Researcher: The target is tetraacyldisaccharide 4'-kinase from Flavobacteriales.

Target sequence: MKWYNWILLPISLVYWIITSTRNLFFEIEIFKQNKFNIPIVGVGNITVGGTGKTPHSQYISELLQNNFKIAILSKGYGRRTKEFKYVNIDSNCDEVGDEPLQMKRNLPKEIVAVDHKRVNGVNKIMKEHPEINCIILDDAFQHRTVKIGFNILLCDYNNPIYNDWMLPVGLLRESKKGIKRADCVVISKCPENLTLEESNRIKKKLNFTKEVFFSKIIYDKIVSLNGNKTIEKSSLKKVLLVTGIANSSPIIEYLDKLNIQIKHLKYKDHFQYQKKDINKIIDNYKKENSEIIILTTEKDAQKMQEFEELSRFPVYYLKVSIDFIRNKDKFEEKIMKYVRAHS

Starting minibinder: DDWKEIIKLLKKMLKLLFRIIKLAKKIKKRKKDGDDEDDKKKLKKDKKEIKKLLKKIKKTIKKALKDVKKIKDPPQKKYLIKILKQILEIL

A model of the two together, with the target as the first chain:
């Protein structure tokens, strides 16, 4: 820890006091929560960084969509504006954000919207789409101005909240005591071989009185950039992997387990592709034999779709889903029970 | 010198916050104990005092923001500006 990090400790303490005071104001009803006559399921976290909110929100949407008319509302991180917008399949990332766009493309029949002011967003969706009978709020755990009826808190297995600190020293956006607002906790990004013994140790360290579930990332279909084709993983011997994410190691390990050779073009997290970068990708593809595809992440695919030059090449992305280590049926039943009871 | 005034304003902000927290804990205890109509009158009075204190905190934060922006030197001021803006947004 560098010497100037000691200056950050008092800042973390001030931030902790302020966020704890704000939470107290909601508890004593000085800050008002808006209640809505519609079931609202929240998916969020108390840390900055990726805990797997988008794949979990998609999972919950897929669970509910056969029985309910669903709208999904998020903040629209990374977009230029803050006002309400519906997300369309042909929206671009600057308008709506890459994760809301990914969600709309995976759930094309569902309403997906973005709004920095979640109360306004819920009101507009309900007014303009009265057929909607369930709203999923993505990344809204700190957004307490909306009364969330069933609140799911995600915690990253690799960055447990019980070992973390407040911003800016650590990653916590509020005190760990905020966990008490959750109706259940999902420990995300768990290893496939997570034992029951380790699960019980994590539950104990969380000091959480309600249920804790454990989920893992699964790699699903390999889908063409336009979504029209899939390709069998068993047919692949080598890929040109293109990533603009913080950690590509899990994808590389997954492909290695499938005995797929990798040539990797790695870009920084949140990379904004330009025409020159696309041409470089194409040039690297042309240097390889005809048995190769250009493989990217689902998130990066949202940005790459904006480049017509790629339509002539075999560009695919690896879809990400989640699955539960244990008690999948119990998790699903809890959500279904809540939504049925409040519809 | 400039930092002395900012530190003074931050101390004032913290004092006001602690007064608010003390009032909020009082309100929480009364709700748990389940007391009568007199508690409802005390609740309205305490909420009114908290709102008054919040207005004072907002004024103190805005003054601190103005003073921090005048400081030319250290890069640490951008951190303080960011946190003060976040506090104002939260409140």
């Amino acid at each position: 820890m560098k010497w100037y990090n000691w200056i950050l400790l008092p800042i973390s303490l001030v931030y902790w006091i302020i966020t704890s005071t704000r939470n107290l104001f909601f508890e004593i009803e000085i800050f008002k929560q808006n209640k809505f006559n519609i079931p609202i399921v929240g998916v969020g976290n108390i840390t900055v960084g990726g805990t797997g909110k988008t794949p979990h929100s998609q999972y919950i949407s897929e669970l509910l969509q056969n029985n309910f008319k669903i709208a999904i509302l998020s903040k629209g991180y990374g977009r230029r504006t803050k006002e309400f917008k519906y997300v369309n399949i042909d929206s671009n990332c600057d308008e709506v954000g890459d994760e809301p766009l990914q969600m709309k493309r995976n759930l094309p029949k569902e309403i997906v919207a973005v709004d920095h002011k979640r109360v306004n967003g819920v009101n507009k969706i309900m007014k303009e789409h009265p057929e909607i009978n369930c709203i999923i709020l993505d990344d809204a755990f700190q957004h307490r101005t909306v009364k969330i009826g069933f609140n799911i808190l995600l915690c990253d297995y690799n960055n447990p909240i019980y070992n973390d600190w407040m911003l800016p020293v650590g990653l916590l956006r509020e005190s760990k005591k905020g966990i008490k607002r959750a109706d259940c906790v999902v420990i995300s990004k768990c290893p496939e071989n997570l034992t029951l013994e380790e699960s019980n140790r994590i539950k104990k360290k969380l000091n959480f009185t309600k249920e804790v579930f454990f989920s893992k990332i699964i790699y699903d279909k390999i889908v063409s950039l336009n979504g029209n084709k899939t390709i069998e993983k068993s047919s692949l011997k080598k890929v040109l992997l293109v990533t603009g994410i913080a950690n590509s190691s899990p994808i590389i390990e997954y492909l290695d387990k499938l005995n797929i050779q990798i040539k990797h073009l790695k870009y920084k997290d949140h990379f904004q592709y330009q025409k020159k970068d696309i041409n470089k990708i194409i040039d690297n593809y042309k240097k390889e034999n005809s048995e190769i595809i250009i493989l990217t992440t689902e998130k990066d695919a949202q940005k790459m779709q904006e480049f017509e030059e790629l339509s002539r090449f075999p560009v695919y992305y690896l879809k990400v889903s989640i699955d539960f280590i244990r008690n999948k049926d119990k998790f699903e039943e809890k959500i279904m029970k809540y939504v049925r009871a409040h519809s | 010198d400039d930092w002395k005034e900012i530190i003074k304003l931050l101390k004032k902000m913290l004092k006001l916050l602690f007064r608010i927290i003390k009032l909020a804990k009082k309100i929480k205890k009364r709700k748990k104990d389940g007391d009568d109509e007199d508690d409802k009158k005390k609740l309205k009075k305490d909420k009114k005092e908290i709102k008054k204190l919040l207005k004072k905190i907002k004024k103190t934060i805005k003054k601190a923001l103005k003073d921090v922006k005048k400081i030319k030197d250290p890069p640490q001021k951008k951190y303080l500006i960011k946190i003060l803006k976040q506090i104002l947004e939260i409140l």

Modeller: All structures and binding effects here are inferred by computation, not observed.

Researcher: Would you expect A24M, K31L, L54V and I90H together to loosen the binder's hold?

Modeller: Yes, the predicted hold loosens. In the starting design, the binder's Ala24, Leu54 and Ile90 rest against the target's Leu24, Phe25 and Ile18 respectively, while its Lys31 forms a salt bridge with the target's Glu29. The variant has no reliable pose, so its new contacts are unknown.

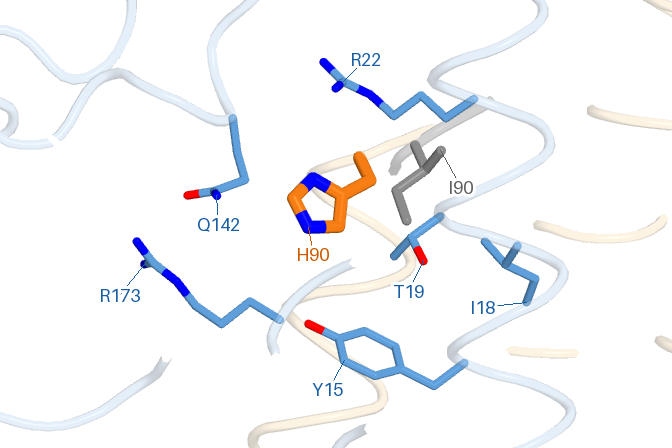
I90H near the target's Ile18 and Arg22, with the old side chain gray, the new one orange and target residues blue. Only one of the repeated predictions is pictured each time, with dashes for its possible hydrogen bonds; a bond that most other predictions lack is treated as absent in the text.

Researcher: How would you classify L54V alone?

Modeller: Detrimental to predicted affinity, and the pose is uncertain. The binder's Leu54, on helix 2, lies against the target's Phe25. Valine is still hydrophobic, but it is shorter and favors helices less, so it may fail to reach the ring.

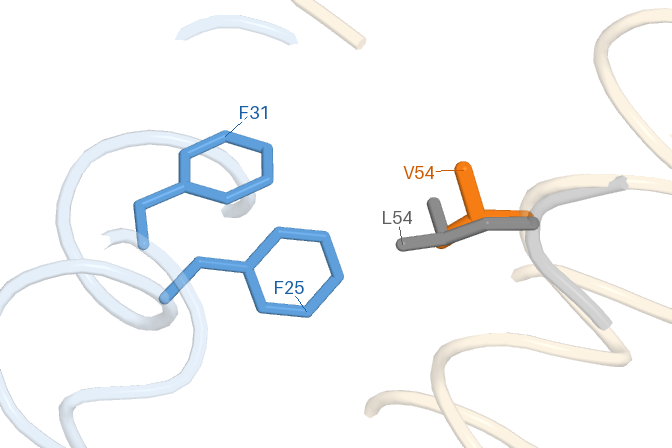
L54V overlaid on the earlier pose, beside the target's Phe25 and Phe31.

Researcher: Does a variant with K28N, I50A, L54R and I83V outperform the incumbent?

Modeller: No, it is predicted to underperform, with no dependable placement. It gives up a salt bridge to the target's Glu27, alters both helix 2 residues covering the target's Phe25, and shortens the one touching its Ile11. Any of these could matter.

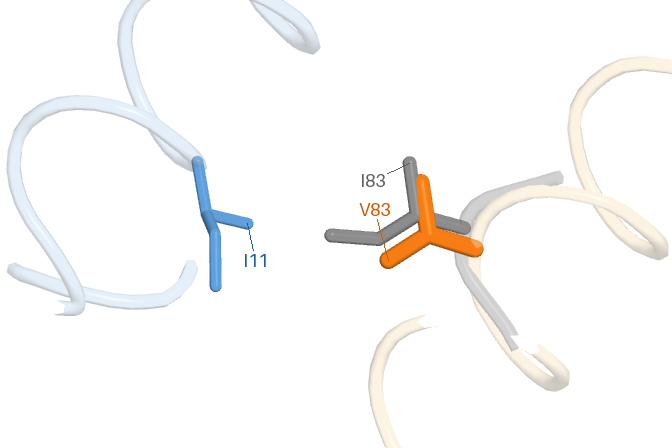
I83V overlaid on the earlier pose, beside the target's Ile11.

Researcher: Any binding penalty from A24S, K31Y, I83F and I87Q?

Modeller: Yes, a computed penalty, and no trustworthy pose. The binder's Ile83 and Ile87, on helix 3, meet the target's Ile11 and Ile18. A bulky ring and a polar amide may suit that aliphatic surface poorly, though the other edits cloud the cause.

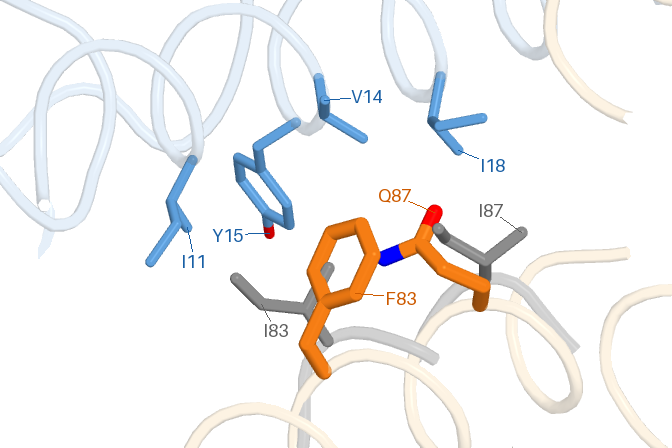
I83F and I87Q overlaid on the earlier pose, near the target's Ile11, Val14, Tyr15 and Ile18.

Researcher: Would A24P, I27T, Y79K and I87Y hurt how the binder sticks?

Modeller: Yes, they're predicted to hurt, leaving its position unresolved. Proline could kink helix 1, and the other edits replace side chains resting on the target's Ile28, Pro168 and Ile18 with more polar ones.

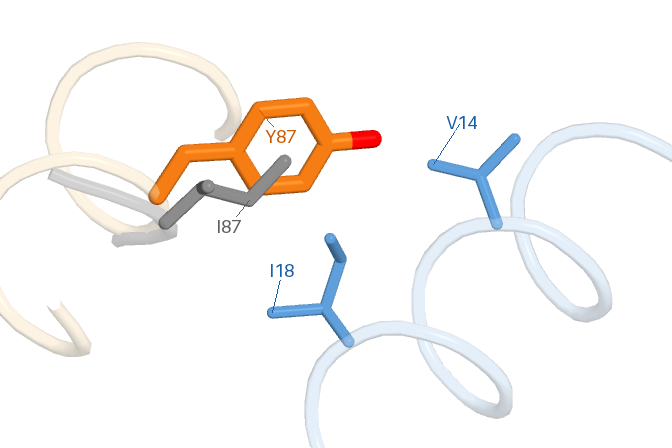
I87Y overlaid on the earlier pose, near the target's Val14 and Ile18.

Researcher: Should I21V, K28L, L54M and Q76R loosen the hold?

Modeller: Yes, it loosens in the model, and no clear pose emerges. The binder's Ile21 only grazes the target and its Gln76 has no stable partner. Losing the salt bridge to the target's Glu27, or changing the fit against its Phe25, seems a likelier cause.

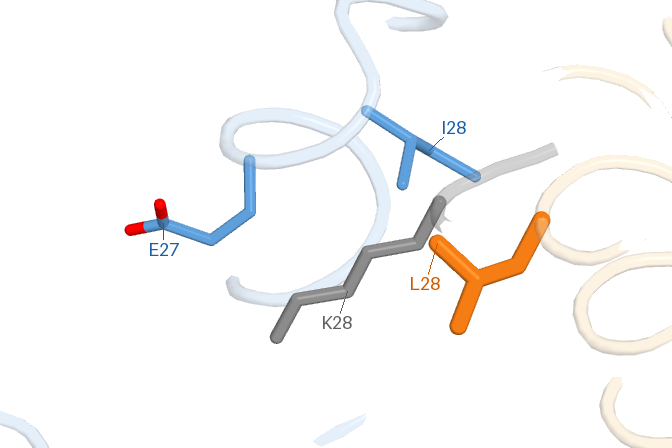
K28L beside the target's Glu27 and Ile28.

Researcher: Is K31W enhancing, neutral or detrimental?

Modeller: Detrimental, by prediction. The binder's Lys31, on helix 1, pairs with Glu29 in a target loop. Tryptophan cannot supply that positive charge, which may explain the result, although its own placement is uncertain.

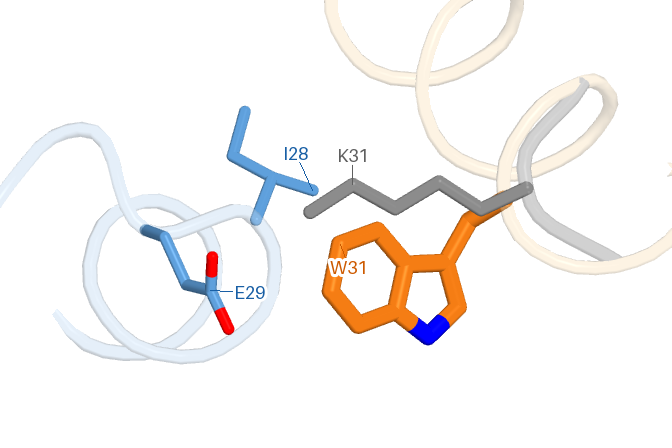
K31W overlaid on the earlier pose, near the target's Ile28 and Glu29.

Researcher: Does I21Q with A24F outperform the incumbent?

Modeller: No, it is expected to underperform, and it docks unconvincingly. The binder's Ile21 brushes the target's Thr21 and Leu24, and its Ala24 already touches the latter. A phenyl ring might crowd that spot, or glutamine might sit badly beside it.

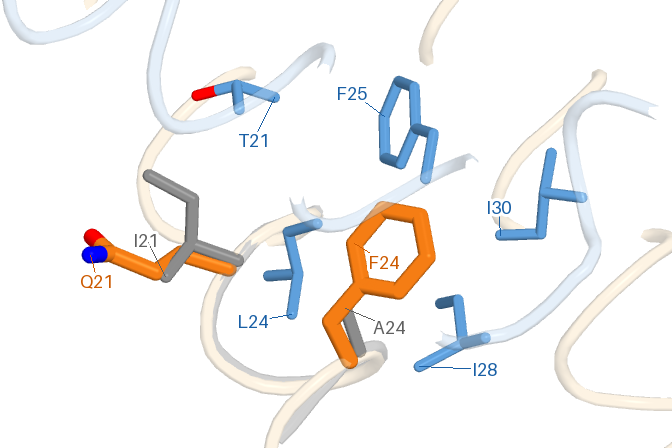
A24F and I21Q overlaid on the earlier pose, near the target's Thr21, Leu24 and Phe25.

Researcher: Is there a penalty for L17N, A24M, K31L and I87F?

Modeller: Yes, a predicted penalty, with the pose in doubt. The binder's Leu17 nestles against the target's Ile17 and Ile18, which offer asparagine no side-chain hydrogen bonds. The Glu29 salt bridge also goes, so blame is unclear. The starting design remains the incumbent.

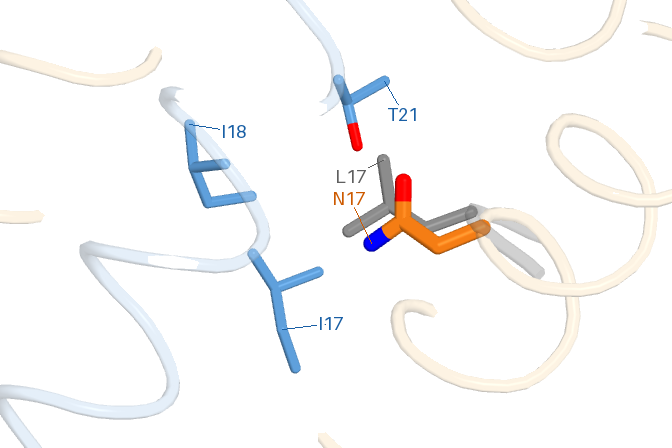
L17N overlaid on the earlier pose, near the target's Ile17, Ile18 and Thr21.

Researcher: Would Q76R and I90N hurt binding?

Modeller: No, they're predicted to help, and this becomes the incumbent. On helix 3, the binder's Arg76 leans on the target's Tyr4, where glutamine had no lasting contact. Ile90 lay against the target's Ile18 and Arg22; Asn90 instead touches Thr19 and makes a backbone hydrogen bond to Arg22.

Elsewhere, the binder's Leu10 gains the target's Pro10 and Ile11, and its Leu14 gains Leu13, while helix 2 loses contacts with Phe25 and Ile30. The binder seems to shift, and neither edit can take sole credit.

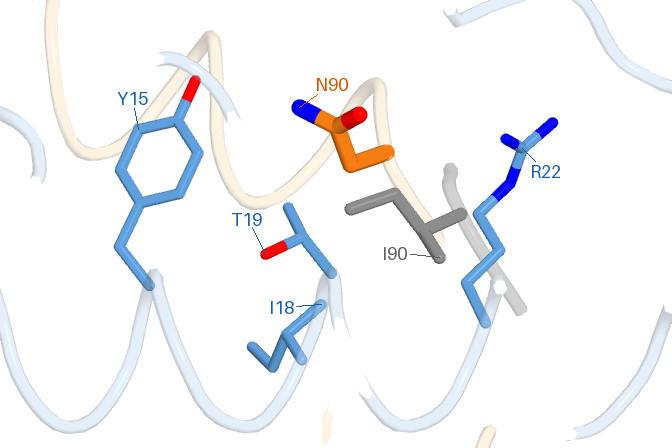
I90N near the target's Tyr15, Ile18, Thr19 and Arg22.

Researcher: Would you expect L10Y and I27L to loosen the new incumbent's hold?

Modeller: Yes, the modelled hold loosens sharply, and the pose becomes unreliable. The binder's Leu10 fits against the target's Pro10, Ile11 and Val14, and its Ile27 against Ile28 and Ile30. Tyrosine may be too large, or leucine's branching may fit less well.

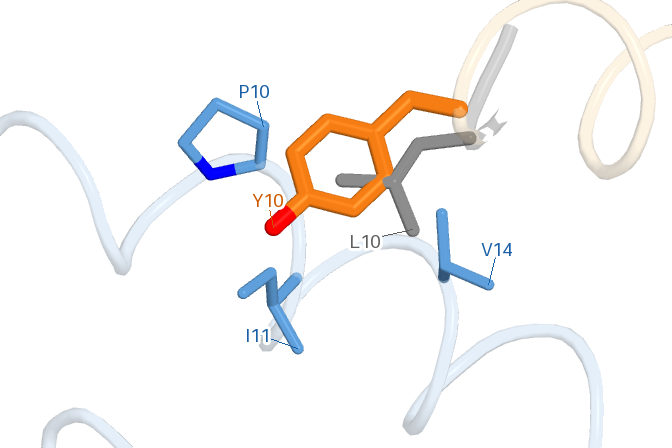
L10Y near the target's Pro10, Ile11 and Val14.

Researcher: How would you classify A24F with P75A?

Modeller: Strongly detrimental in the prediction, with no settled pose. The binder's Ala24 now touches the target's Phe25, whereas its Pro75 has no regular contact. Crowding is plausible, though removing proline could also change the start of helix 3.

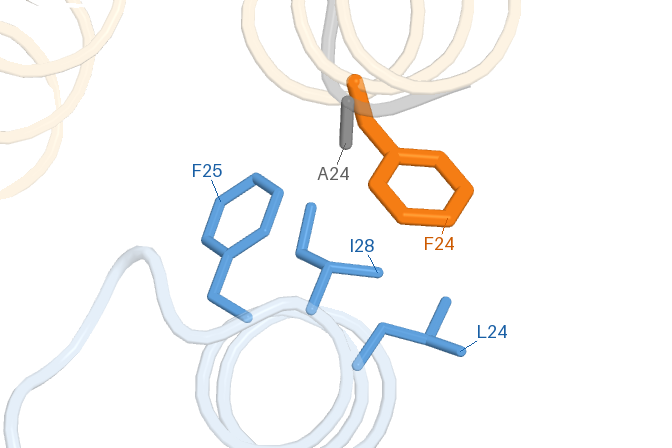
A24F near the target's Leu24, Phe25 and Ile28.

Researcher: Does the K47M, D73V, P75I and L80F variant beat the incumbent?

Modeller: No, it is predicted to fall far behind, without a credible pose. The original residues at most skim the target, at Ile30, Trp3, Leu8 and Ile11, so their contacts don't explain the loss.

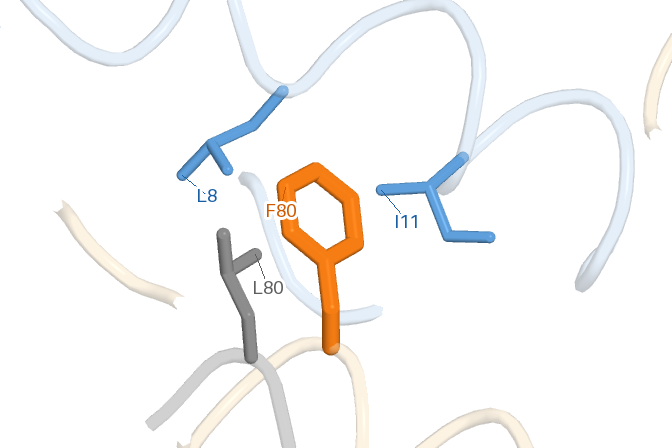
L80F near the target's Leu8 and Ile11.

Researcher: Any penalty from A24L alone?

Modeller: Yes, a large predicted penalty, and the pose loses definition. This step isolates the binder's position 24. Alanine already reaches the target's Phe25, so leucine probably has no room and pushes the helices apart.

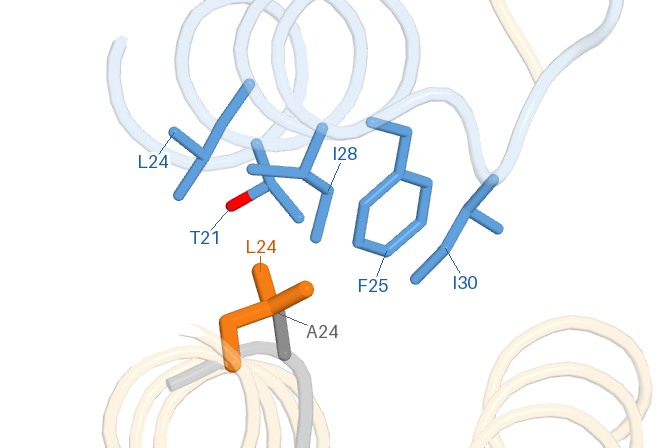
A24L near the target's Thr21, Leu24, Phe25 and Ile28.

Researcher: Would R76L hurt how the binder sticks?

Modeller: No, it should help, according to the model, and it is carried forward. The binder's Leu76 lies against the target's Tyr4 just as arginine did. With the same partner, the gain may come from covering the ring with a compact, uncharged side chain.

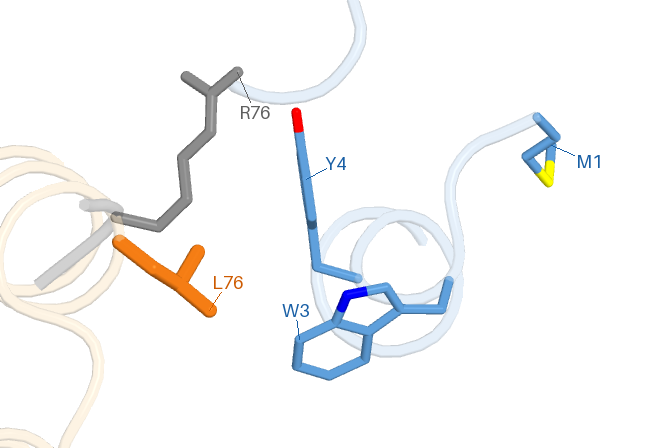
R76L near the target's Met1, Trp3 and Tyr4.

Researcher: Would you expect I87M to loosen the hold?

Modeller: No, the predicted hold tightens, so the edit stays. In the incumbent, the binder's Ile87 rests on the target's Tyr15; methionine spans Val14, Tyr15 and Ile18. Its flexible, nonpolar chain probably follows this surface better. Binder helix 1 also gains contacts, with Leu10 and Met13 reaching the target's Val14, and Ala24 reaching its Leu24.

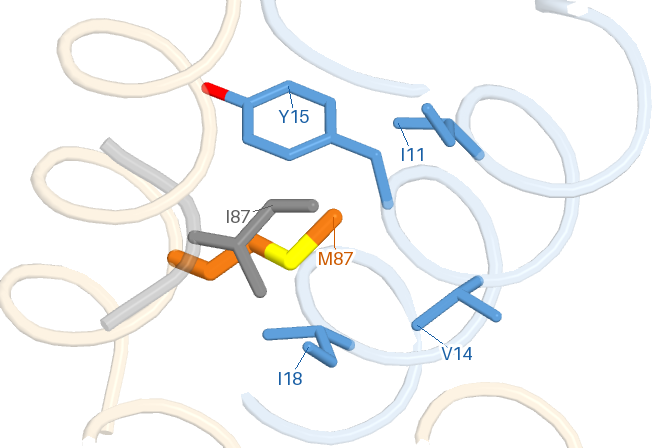
I87M near the target's Ile11, Val14, Tyr15 and Ile18.

Researcher: How would you classify W3E, Y79I, Q86M and N90A together?

Modeller: Enhancing for predicted affinity, and the set is kept. The binder's Glu3 touches the target's Trp6 as well as Ile7, which tryptophan already reached, and its Ile6 and Ile7 make new contacts nearby. Its Ile79 still rests on the target's Pro168 but loses tyrosine's hydrogen bond to that backbone.

The binder's Met86 gives up glutamine's hydrogen bond to the target's Tyr15, yet lies across Tyr15, Leu167 and Arg173. Its Ala90 loses packing against the target's Arg22 but keeps the backbone hydrogen bond. Broader packing may outweigh the lost bonds, though no edit is isolated.

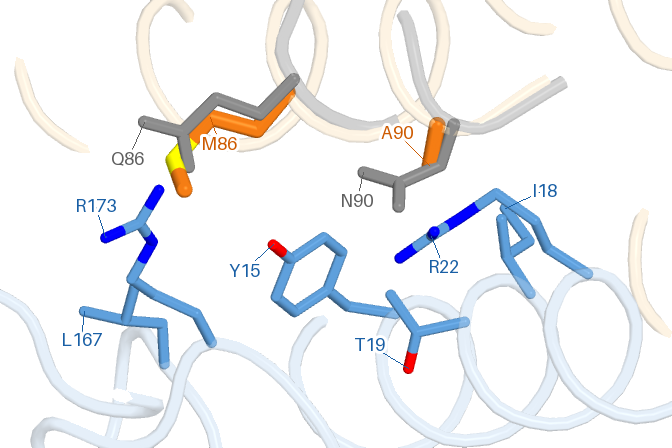
N90A and Q86M near the target's Tyr15, Arg22, Leu167 and Arg173.

Researcher: Which design comes out best?

Modeller: That last one, which carries W3E, Q76L, Y79I, Q86M, I87M and I90A. Its interface is confidently modelled, and it is predicted to bind far better than the start.

Final sequence: DDEKEIIKLLKKMLKLLFRIIKLAKKIKKRKKDGDDEDDKKKLKKDKKEIKKLLKKIKKTIKKALKDVKKIKDPPLKKILIKILKMMLEAL

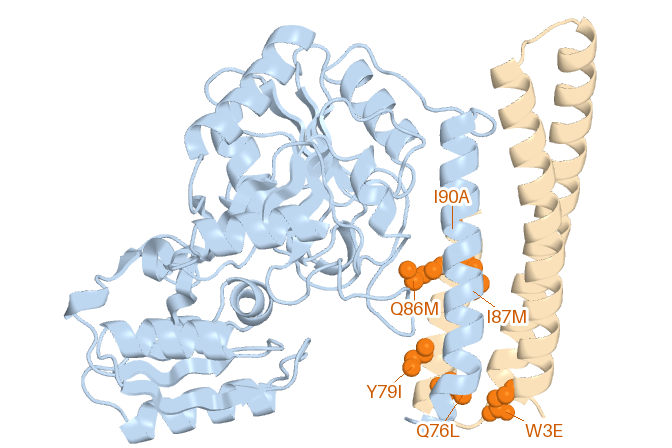
The final complex, with the target pale blue, the binder pale orange and side chains changed from the start as orange spheres.

Researcher: What does this target want from a binder?

Modeller: The predictions favor broad nonpolar coverage of its N-terminal helical stretch. Binder leucines 10, 14 and 17 cover the target's Pro10 through Ile18, while binder Ile20, Ala24, Ile50 and Leu54 gather around its Phe25. On helix 3, single edits support leucine at 76, against the target's Tyr4, and methionine at 87, across its Val14, Tyr15 and Ile18. Binder Ile79, Ile83 and Met86 extend the coverage to the target's Leu167 and Pro168.

Polar contacts sit at the edges. The binder's Lys31 ends up hydrogen bonded to the backbone of the target's Ile28, and its Asp73 to Tyr4. Binder position 90 bonds to the target's Arg22 through the backbone, so alanine suffices.

The predictions argue against enlarging the binder's Ala24, shortening its Leu54 to valine or replacing its Lys31 with tryptophan. New aromatic rings at binder positions 10, 80, 83 and 87 also look unpromising, though they appear only alongside other edits.